# Nanobody design against an Aeromonas tail fiber assembly protein

Target, the tail fiber assembly protein from Aeromonas: MNIEILDSDGSVVNVIVATEQFAEEVHPGRWRTQPVELPPSIAEVVTIKLMEIKAEAERRITALDWRLQRAQERELIGESGVETVQDVLLLREQIRQASNAAELAVSTLTDVGAVQAFTW

Starting nanobody, numbered sequentially along its chain: QVQLVESGGGLVQAGGSLRLSCAASGSSISNYAIGWYRQAPGKQRELVAAIFTNGITVYADSVKGRFTLSRDNAKNTVYLQMNSLKPEDTAVYYCNVLGGTSYWGQGTQVTVSS

Predicted structure:
Amino acid sequence: MNIEILDSDGSVVNVIVATEQFAEEVHPGRWRTQPVELPPSIAEVVTIKLMEIKAEAERRITALDWRLQRAQERELIGESGVETVQDVLLLREQIRQASNAAELAVSTLTDVGAVQAFTW
Amino acid sequence: QVQLVESGGGLVQAGGSLRLSCAASGSSISNYAIGWYRQAPGKQRELVAAIFTNGITVYADSVKGRFTLSRDNAKNTVYLQMNSLKPEDTAVYYCNVLGGTSYWGQGTQVTVSS
């Protein structure tokens, strides 16, 4: 088993493959078994992926804020032939629709690796 | 850069079927998540179906069970099979890469008469 060797502050300074008996004989009171993390369930991985999709959609939408402000200013001065407020708002809506579709797609996956590899 | 062209629209009676095509050039269609959108007069463009690079398809509730997406890599084309068409399906239909590009083709008109 993996054994963590500790310094006087309790920080891990080495990891060895040994028995608990050996670890206690060589490093008395200065070791512990390496913690075992359980693998994530499909539900946990899907939840994390859905949060990532939402966060990415928010980033893409927020990245358009300066274009929205610019379009508003140009409308106030009567400028034509340029990107409009409606153009930017429709683009924001396209991003929401894409992210909603991606969330539905992820929710159909039953394999942890497939969820983790999913992109949109 | 991929170029997408819609075709296959037309006039059809309610209850009928049409198959729309989204033909790609410049790159393989299989590298992209593709969405079919529609826009009726006076309404916003809405996503009705999408196919992701891994082949998963999703559908809007209003078309679920009636519309089917497929991809033919040999023809570099995504198809939207539309069955049991209703007058409310009347719109210009567009395909585009999913995820917020502002480029749109001319679309293909679908008109469903009652």

All structures and outcomes here are computed, with no binding measurements behind them.

## 1. What do p.Ala50Tyr, p.Phe52Ile and p.Gly100Leu do to the starting design?

The predicted effect is strongly negative, and no reliable pose emerges. In the starting binder, Phe52 in CDR2 rests against target Ala101, Ala102, Ala105 and Phe118, while Ala50 (CDR2) and Gly100 (CDR3) only graze the target. Losing the ring or adding bulk could each be responsible.

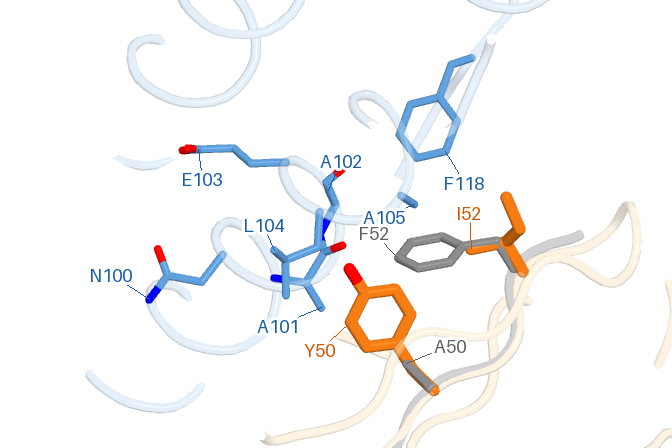
Replacements p.Phe52Ile and p.Ala50Tyr, overlaid on the earlier pose near target Ala101, Ala105 and Phe118, with old side chains gray, new ones orange and target residues blue. The close-ups each come from a single predicted structure, whose polar contacts are dashed; only those that persist from model to model count as bonds in the text.

## 2. How do p.Phe52Tyr, p.Leu98Phe and p.Gly100Asp fare?

They underperform badly in silico, leaving the binder's placement uncertain. Tyrosine brings a hydroxyl to a nonpolar patch, phenylalanine enlarges the CDR3 side chain lying on target Ala98, and aspartate adds charge near target Leu91 and Ile95. Their effects cannot be separated.

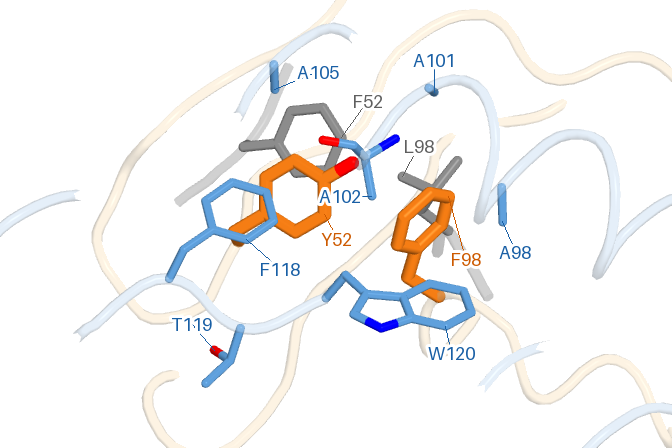
Replacements p.Phe52Tyr and p.Leu98Phe with target Ala98, Ala101 and Phe118.

## 3. What follows from p.Asn54Gly?

The predicted effect is positive, and this becomes the best design so far. Binder Asn54 in CDR2 only brushes target Phe118, and glycine makes no lasting contact. Binder Leu98 loosens on target Ala98, while Phe52 now also reaches target Trp120. Glycine may let the loop settle differently.

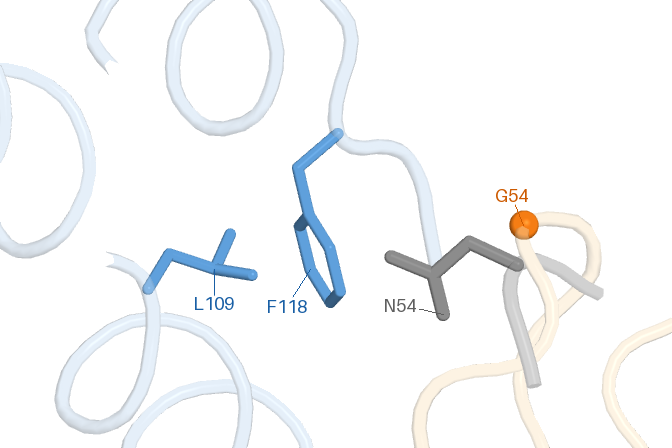
Replacement p.Asn54Gly near target Leu109 and Phe118.

## 4. What about p.Phe52Lys, p.Gly100Asn and p.Ser102Leu?

The variant falls far below the best design so far in silico, with no dependable pose. Binder positions 100 and 102 have little contact to lose. Lysine at 52 puts a charge among the target's alanines and aromatic rings, a plausible but unisolated cause.

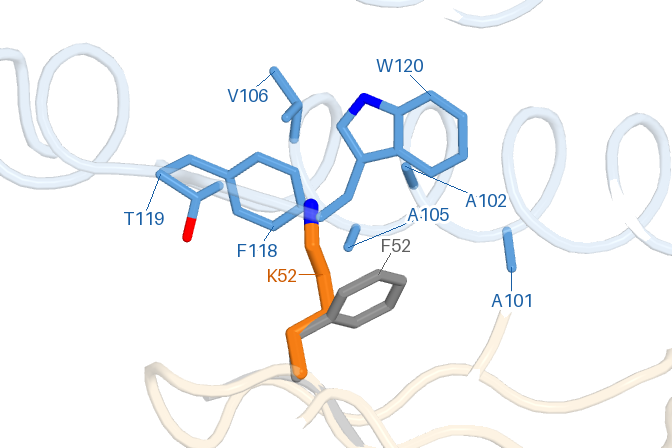
Replacement p.Phe52Lys, overlaid on the earlier pose near target Ala102, Phe118 and Trp120.

## 5. Do p.Val58Ile, p.Gly99Gln and p.Thr101Leu make a difference?

The predicted effect is neutral, and they are not kept. Binder Ile58 in CDR2 covers target Ala101, Leu104 and Ala105, as valine does. In CDR3, Gln99 adds packing and hydrogen bonds with target Arg60 and Trp120, but position 101 loses its backbone hydrogen bond to target Gln94. Gain and loss may cancel.

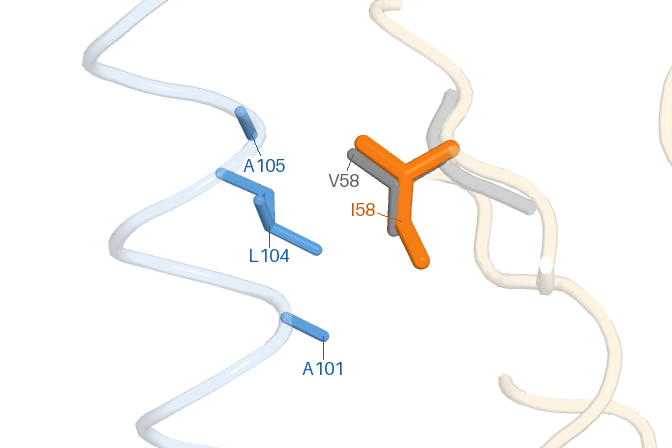
Replacement p.Val58Ile beside target Ala101, Leu104 and Ala105.

## 6. What does p.Gly100Arg do?

It underperforms in silico. Glycine lies lightly against target Leu91, Gln94 and Ile95, whereas arginine grazes only Gln94. Binder Leu98 regains its contact with target Ala98, but Thr101 loses its backbone hydrogen bond. A long, charged side chain seems ill suited to this largely nonpolar spot.

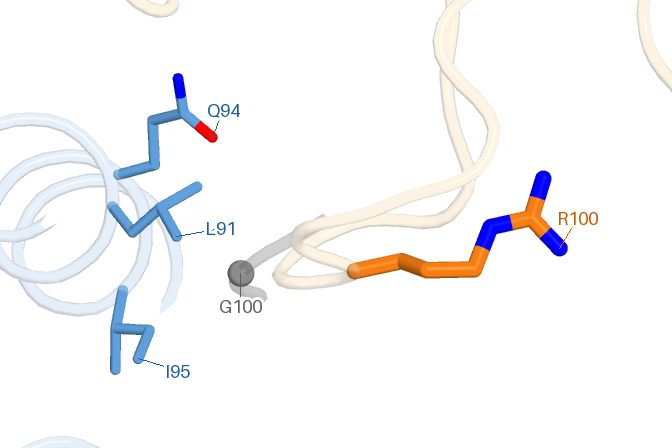
Replacement p.Gly100Arg near target Leu91, Gln94 and Ile95.

## 7. Where do p.Phe52Leu, p.Thr53Asn and p.Gly100Asp lead?

The predicted effect is heavily negative, and the complex cannot be modelled with confidence. Binder Thr53 has only a faint contact with target Thr119 to lose. Leucine lacks the broad face of Phe52 and aspartate again adds charge at 100, so either may contribute.

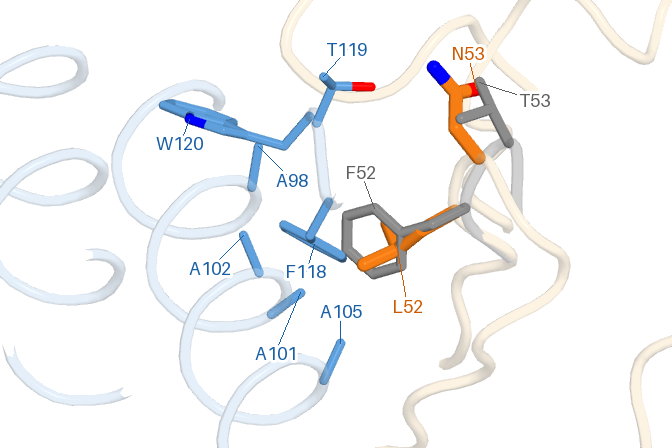
Replacements p.Phe52Leu and p.Thr53Asn, overlaid on the earlier pose near target Phe118, Thr119 and Trp120.

## 8. How do p.Ile56Met, p.Val58Phe and p.Thr101Val compare?

They underperform by a wide margin in silico, giving no trustworthy pose. Binder Ile56 in CDR2 lies on target Ala105, Leu109 and Phe118, with Val58 alongside. Longer or bulkier side chains could crowd the target helix, though the replacement at 101 may matter too.

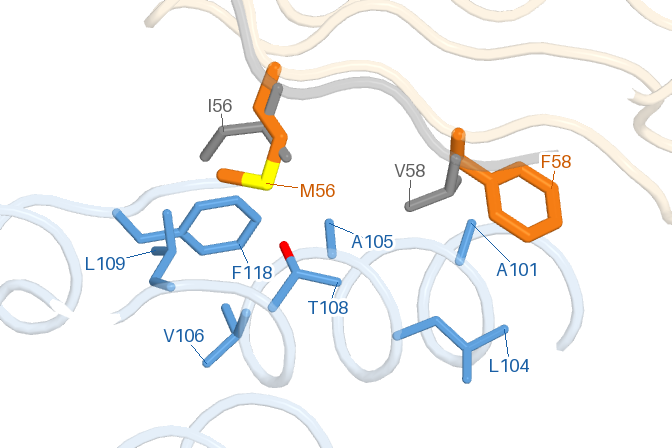
Replacements p.Ile56Met and p.Val58Phe near target Leu104, Ala105 and Leu109.

## 9. What is the effect of p.Leu98Thr?

The predicted effect is negative. Both side chains only skim target Ala98, and binder Gly99 even gains a backbone hydrogen bond to target Arg60. The contacts do not explain the decline.

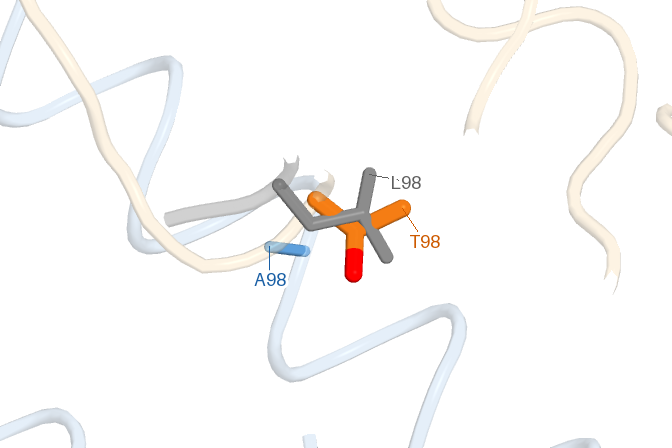
Replacement p.Leu98Thr beside target Ala98.

## 10. How does p.Gly100Pro fare?

It outperforms the best design so far in silico and is carried forward. Where glycine makes only glancing contact, proline sits against target Leu91 and Ile95. Its compact nonpolar ring suits these residues and may also steady CDR3.

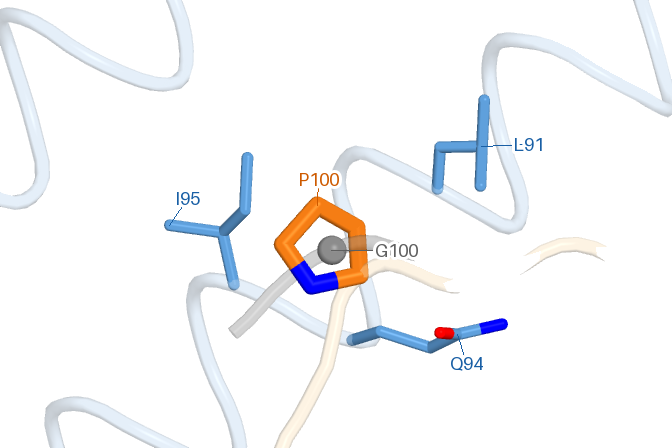
Replacement p.Gly100Pro with target Leu91, Gln94 and Ile95.

## 11. What comes of p.Gly54Asn, p.Ile56Thr and p.Thr101Ser?

Together they have a positive predicted effect, and all are kept, undoing step 3. Binder Asn54 brushes target Leu109 and Phe118, while Thr56 gives up packing on both and retains Ala105. Binder Ser101 preserves the backbone hydrogen bond to target Gln94. The contacts offer no clear reason for the gain, and no single replacement can be credited.

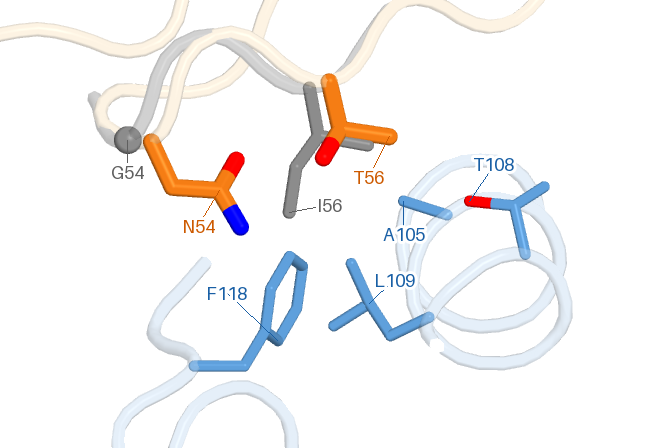
Replacements p.Ile56Thr and p.Gly54Asn near target Ala105, Leu109 and Phe118.

## 12. What happens with p.Ser101Leu?

It underperforms sharply in silico. Leucine only grazes target Leu91 and Gln94, the backbone hydrogen bond disappears, and binder Leu98 loses its hold on target Ala98. Bulk here probably displaces the loop. Leucine also lacks that bond in step 5, where the new Gln99 contacts may compensate.

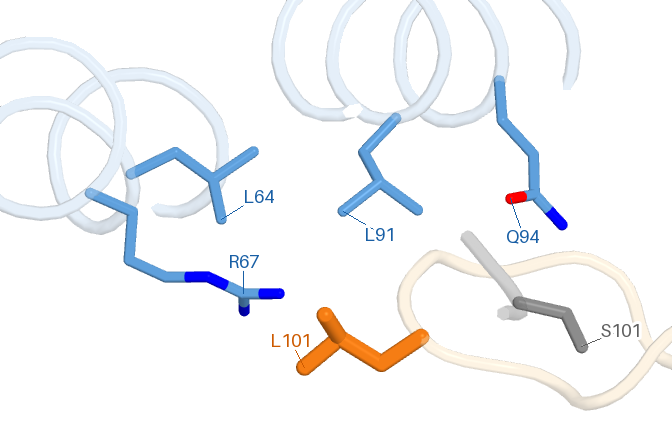
Replacement p.Ser101Leu near target Leu91 and Gln94.

## 13. What does p.Phe52Ser do by itself?

The predicted effect is severely negative, with no credible pose. Small, polar serine cannot span target Ala101, Ala102, Ala105, Phe118 and Trp120 as the ring does. This lone replacement suggests that binder Phe52 anchors the interface.

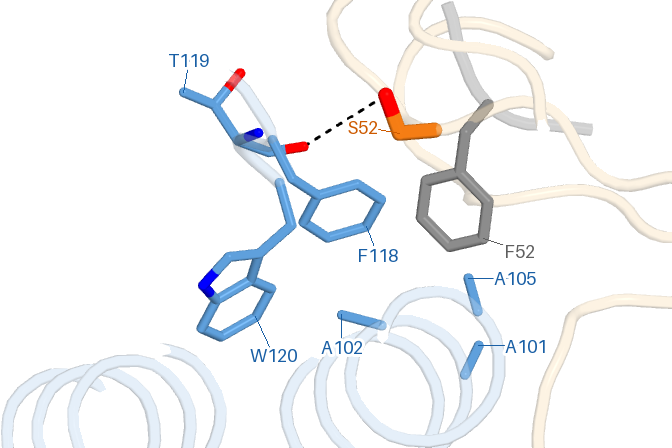
Replacement p.Phe52Ser with target Ala101, Ala105, Phe118 and Trp120.

## 14. How do p.Val58Ile, p.Leu98Tyr and p.Ser101Asp perform?

They trail the best design so far by a long way in silico, and the pose is unresolved. Since binder Ile58 keeps its contacts in step 5, the likelier causes are a large ring over target Ala98 or a charge beside target Gln94.

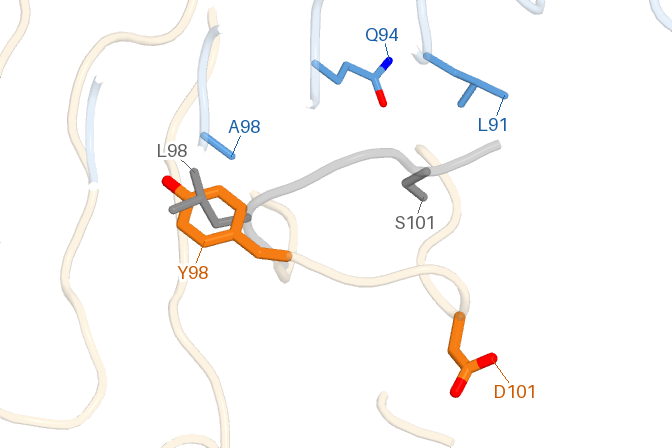
Replacements p.Leu98Tyr and p.Ser101Asp, overlaid on the earlier pose near target Leu91, Gln94 and Ala98.

## 15. What do p.Pro100Glu, p.Ser101His and p.Ser102Tyr bring?

Their predicted effect is strongly negative. Binder His101 leans on target Leu91, and Tyr102 hydrogen-bonds to target Arg67 and Glu83. However, the proline's packing and the backbone bond to target Gln94 are gone, and binder Phe52 loses target Trp120. The new contacts apparently cannot make up for these.

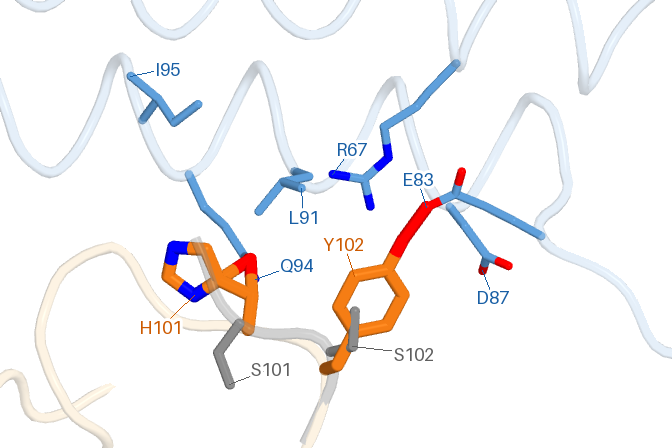
Replacements p.Ser101His and p.Ser102Tyr with target Arg67, Glu83, Leu91 and Gln94.

## 16. Does p.Val58Met change anything?

It underperforms in silico. Methionine keeps target Ala101 and Leu104 but loses Ala105. Valine and isoleucine both reach all three, suggesting that branching near the backbone fits this helix face better than a flexible chain.

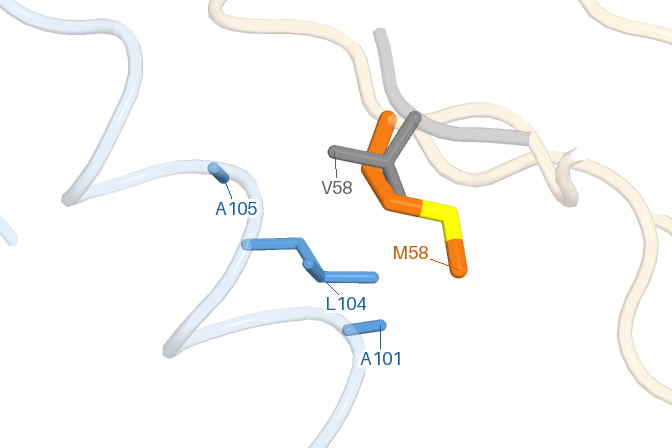
Replacement p.Val58Met beside target Ala101, Leu104 and Ala105.

## 17. What results from p.Phe52Ser, p.Thr56Ile and p.Ser102Thr?

The predicted effect is deeply negative, and no convincing pose is found. Serine at binder position 52 does this alone in step 13. Restoring isoleucine next to target Ala105 and adding a methyl group at binder position 102 do not rescue it.

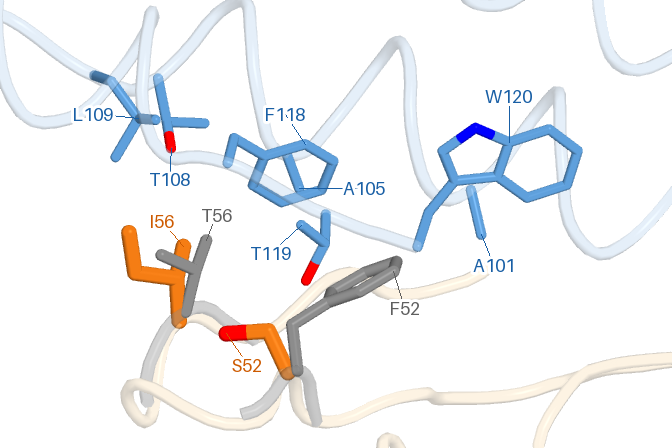
Replacements p.Phe52Ser and p.Thr56Ile, overlaid on the earlier pose near target Ala105, Leu109 and Phe118.

## 18. Where does p.Leu98Ser lead?

It underperforms greatly in silico. The binder shifts, and Ser98 trades target Ala98 for a hydrogen bond to Gln94 and contact with Trp120. Binder Ala33, Tyr37 and Thr53 gain contacts, but Pro100 loses its packing and Ser101 its backbone bond. Leucine may help hold CDR3 in place, which would also fit the decline with threonine.

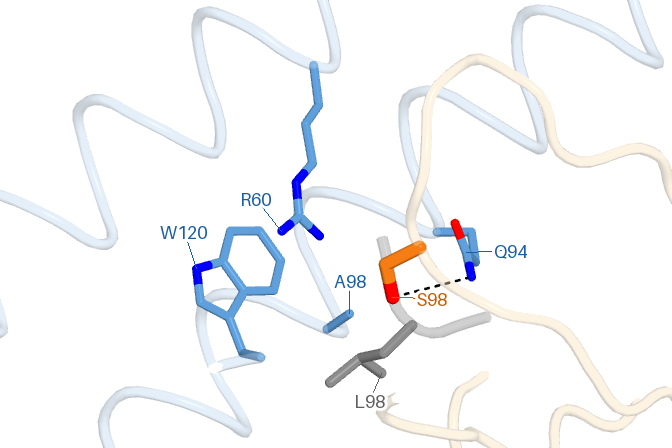
Replacement p.Leu98Ser, with the old binder overlaid on the new pose near target Gln94, Ala98 and Trp120.

## What this target wants from a binder

The best design overall comes from step 11 and carries p.Ile56Thr, p.Gly100Pro and p.Thr101Ser. It far outperforms the start in silico, with a confidently modelled interface.

Final nanobody: QVQLVESGGGLVQAGGSLRLSCAASGSSISNYAIGWYRQAPGKQRELVAAIFTNGTTVYADSVKGRFTLSRDNAKNTVYLQMNSLKPEDTAVYYCNVLGPSSYWGQGTQVTVSS

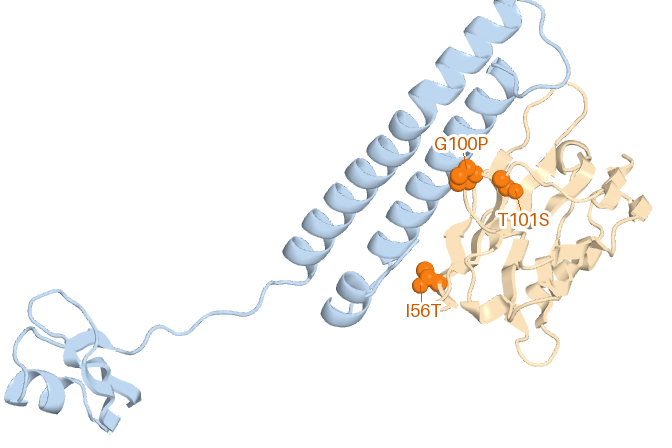
The final complex, with the target pale blue, the binder pale orange and side chains that differ from the start as orange spheres.

The predictions favor compact, mostly nonpolar contacts along the target helix from Leu91 to Ala105. In CDR2, they favor phenylalanine at 52, bridging the helix alanines and target Phe118 and Trp120, with valine at 58 and threonine sufficient at 56. Framework Leu47, never varied, packs against target Gln97 and hydrogen-bonds to it through its own backbone.

In CDR3, they favor leucine at 98 over target Ala98, proline at 100 against target Leu91 and Ile95, and serine or threonine at 101, preserving the backbone bond to target Gln94.

The predictions argue against replacing binder Phe52, and against methionine at 58, small polar residues at 98, charge at 100 and bulk at 101. Extra hydrogen bonds bring no predicted gain when they come at the cost of these core contacts.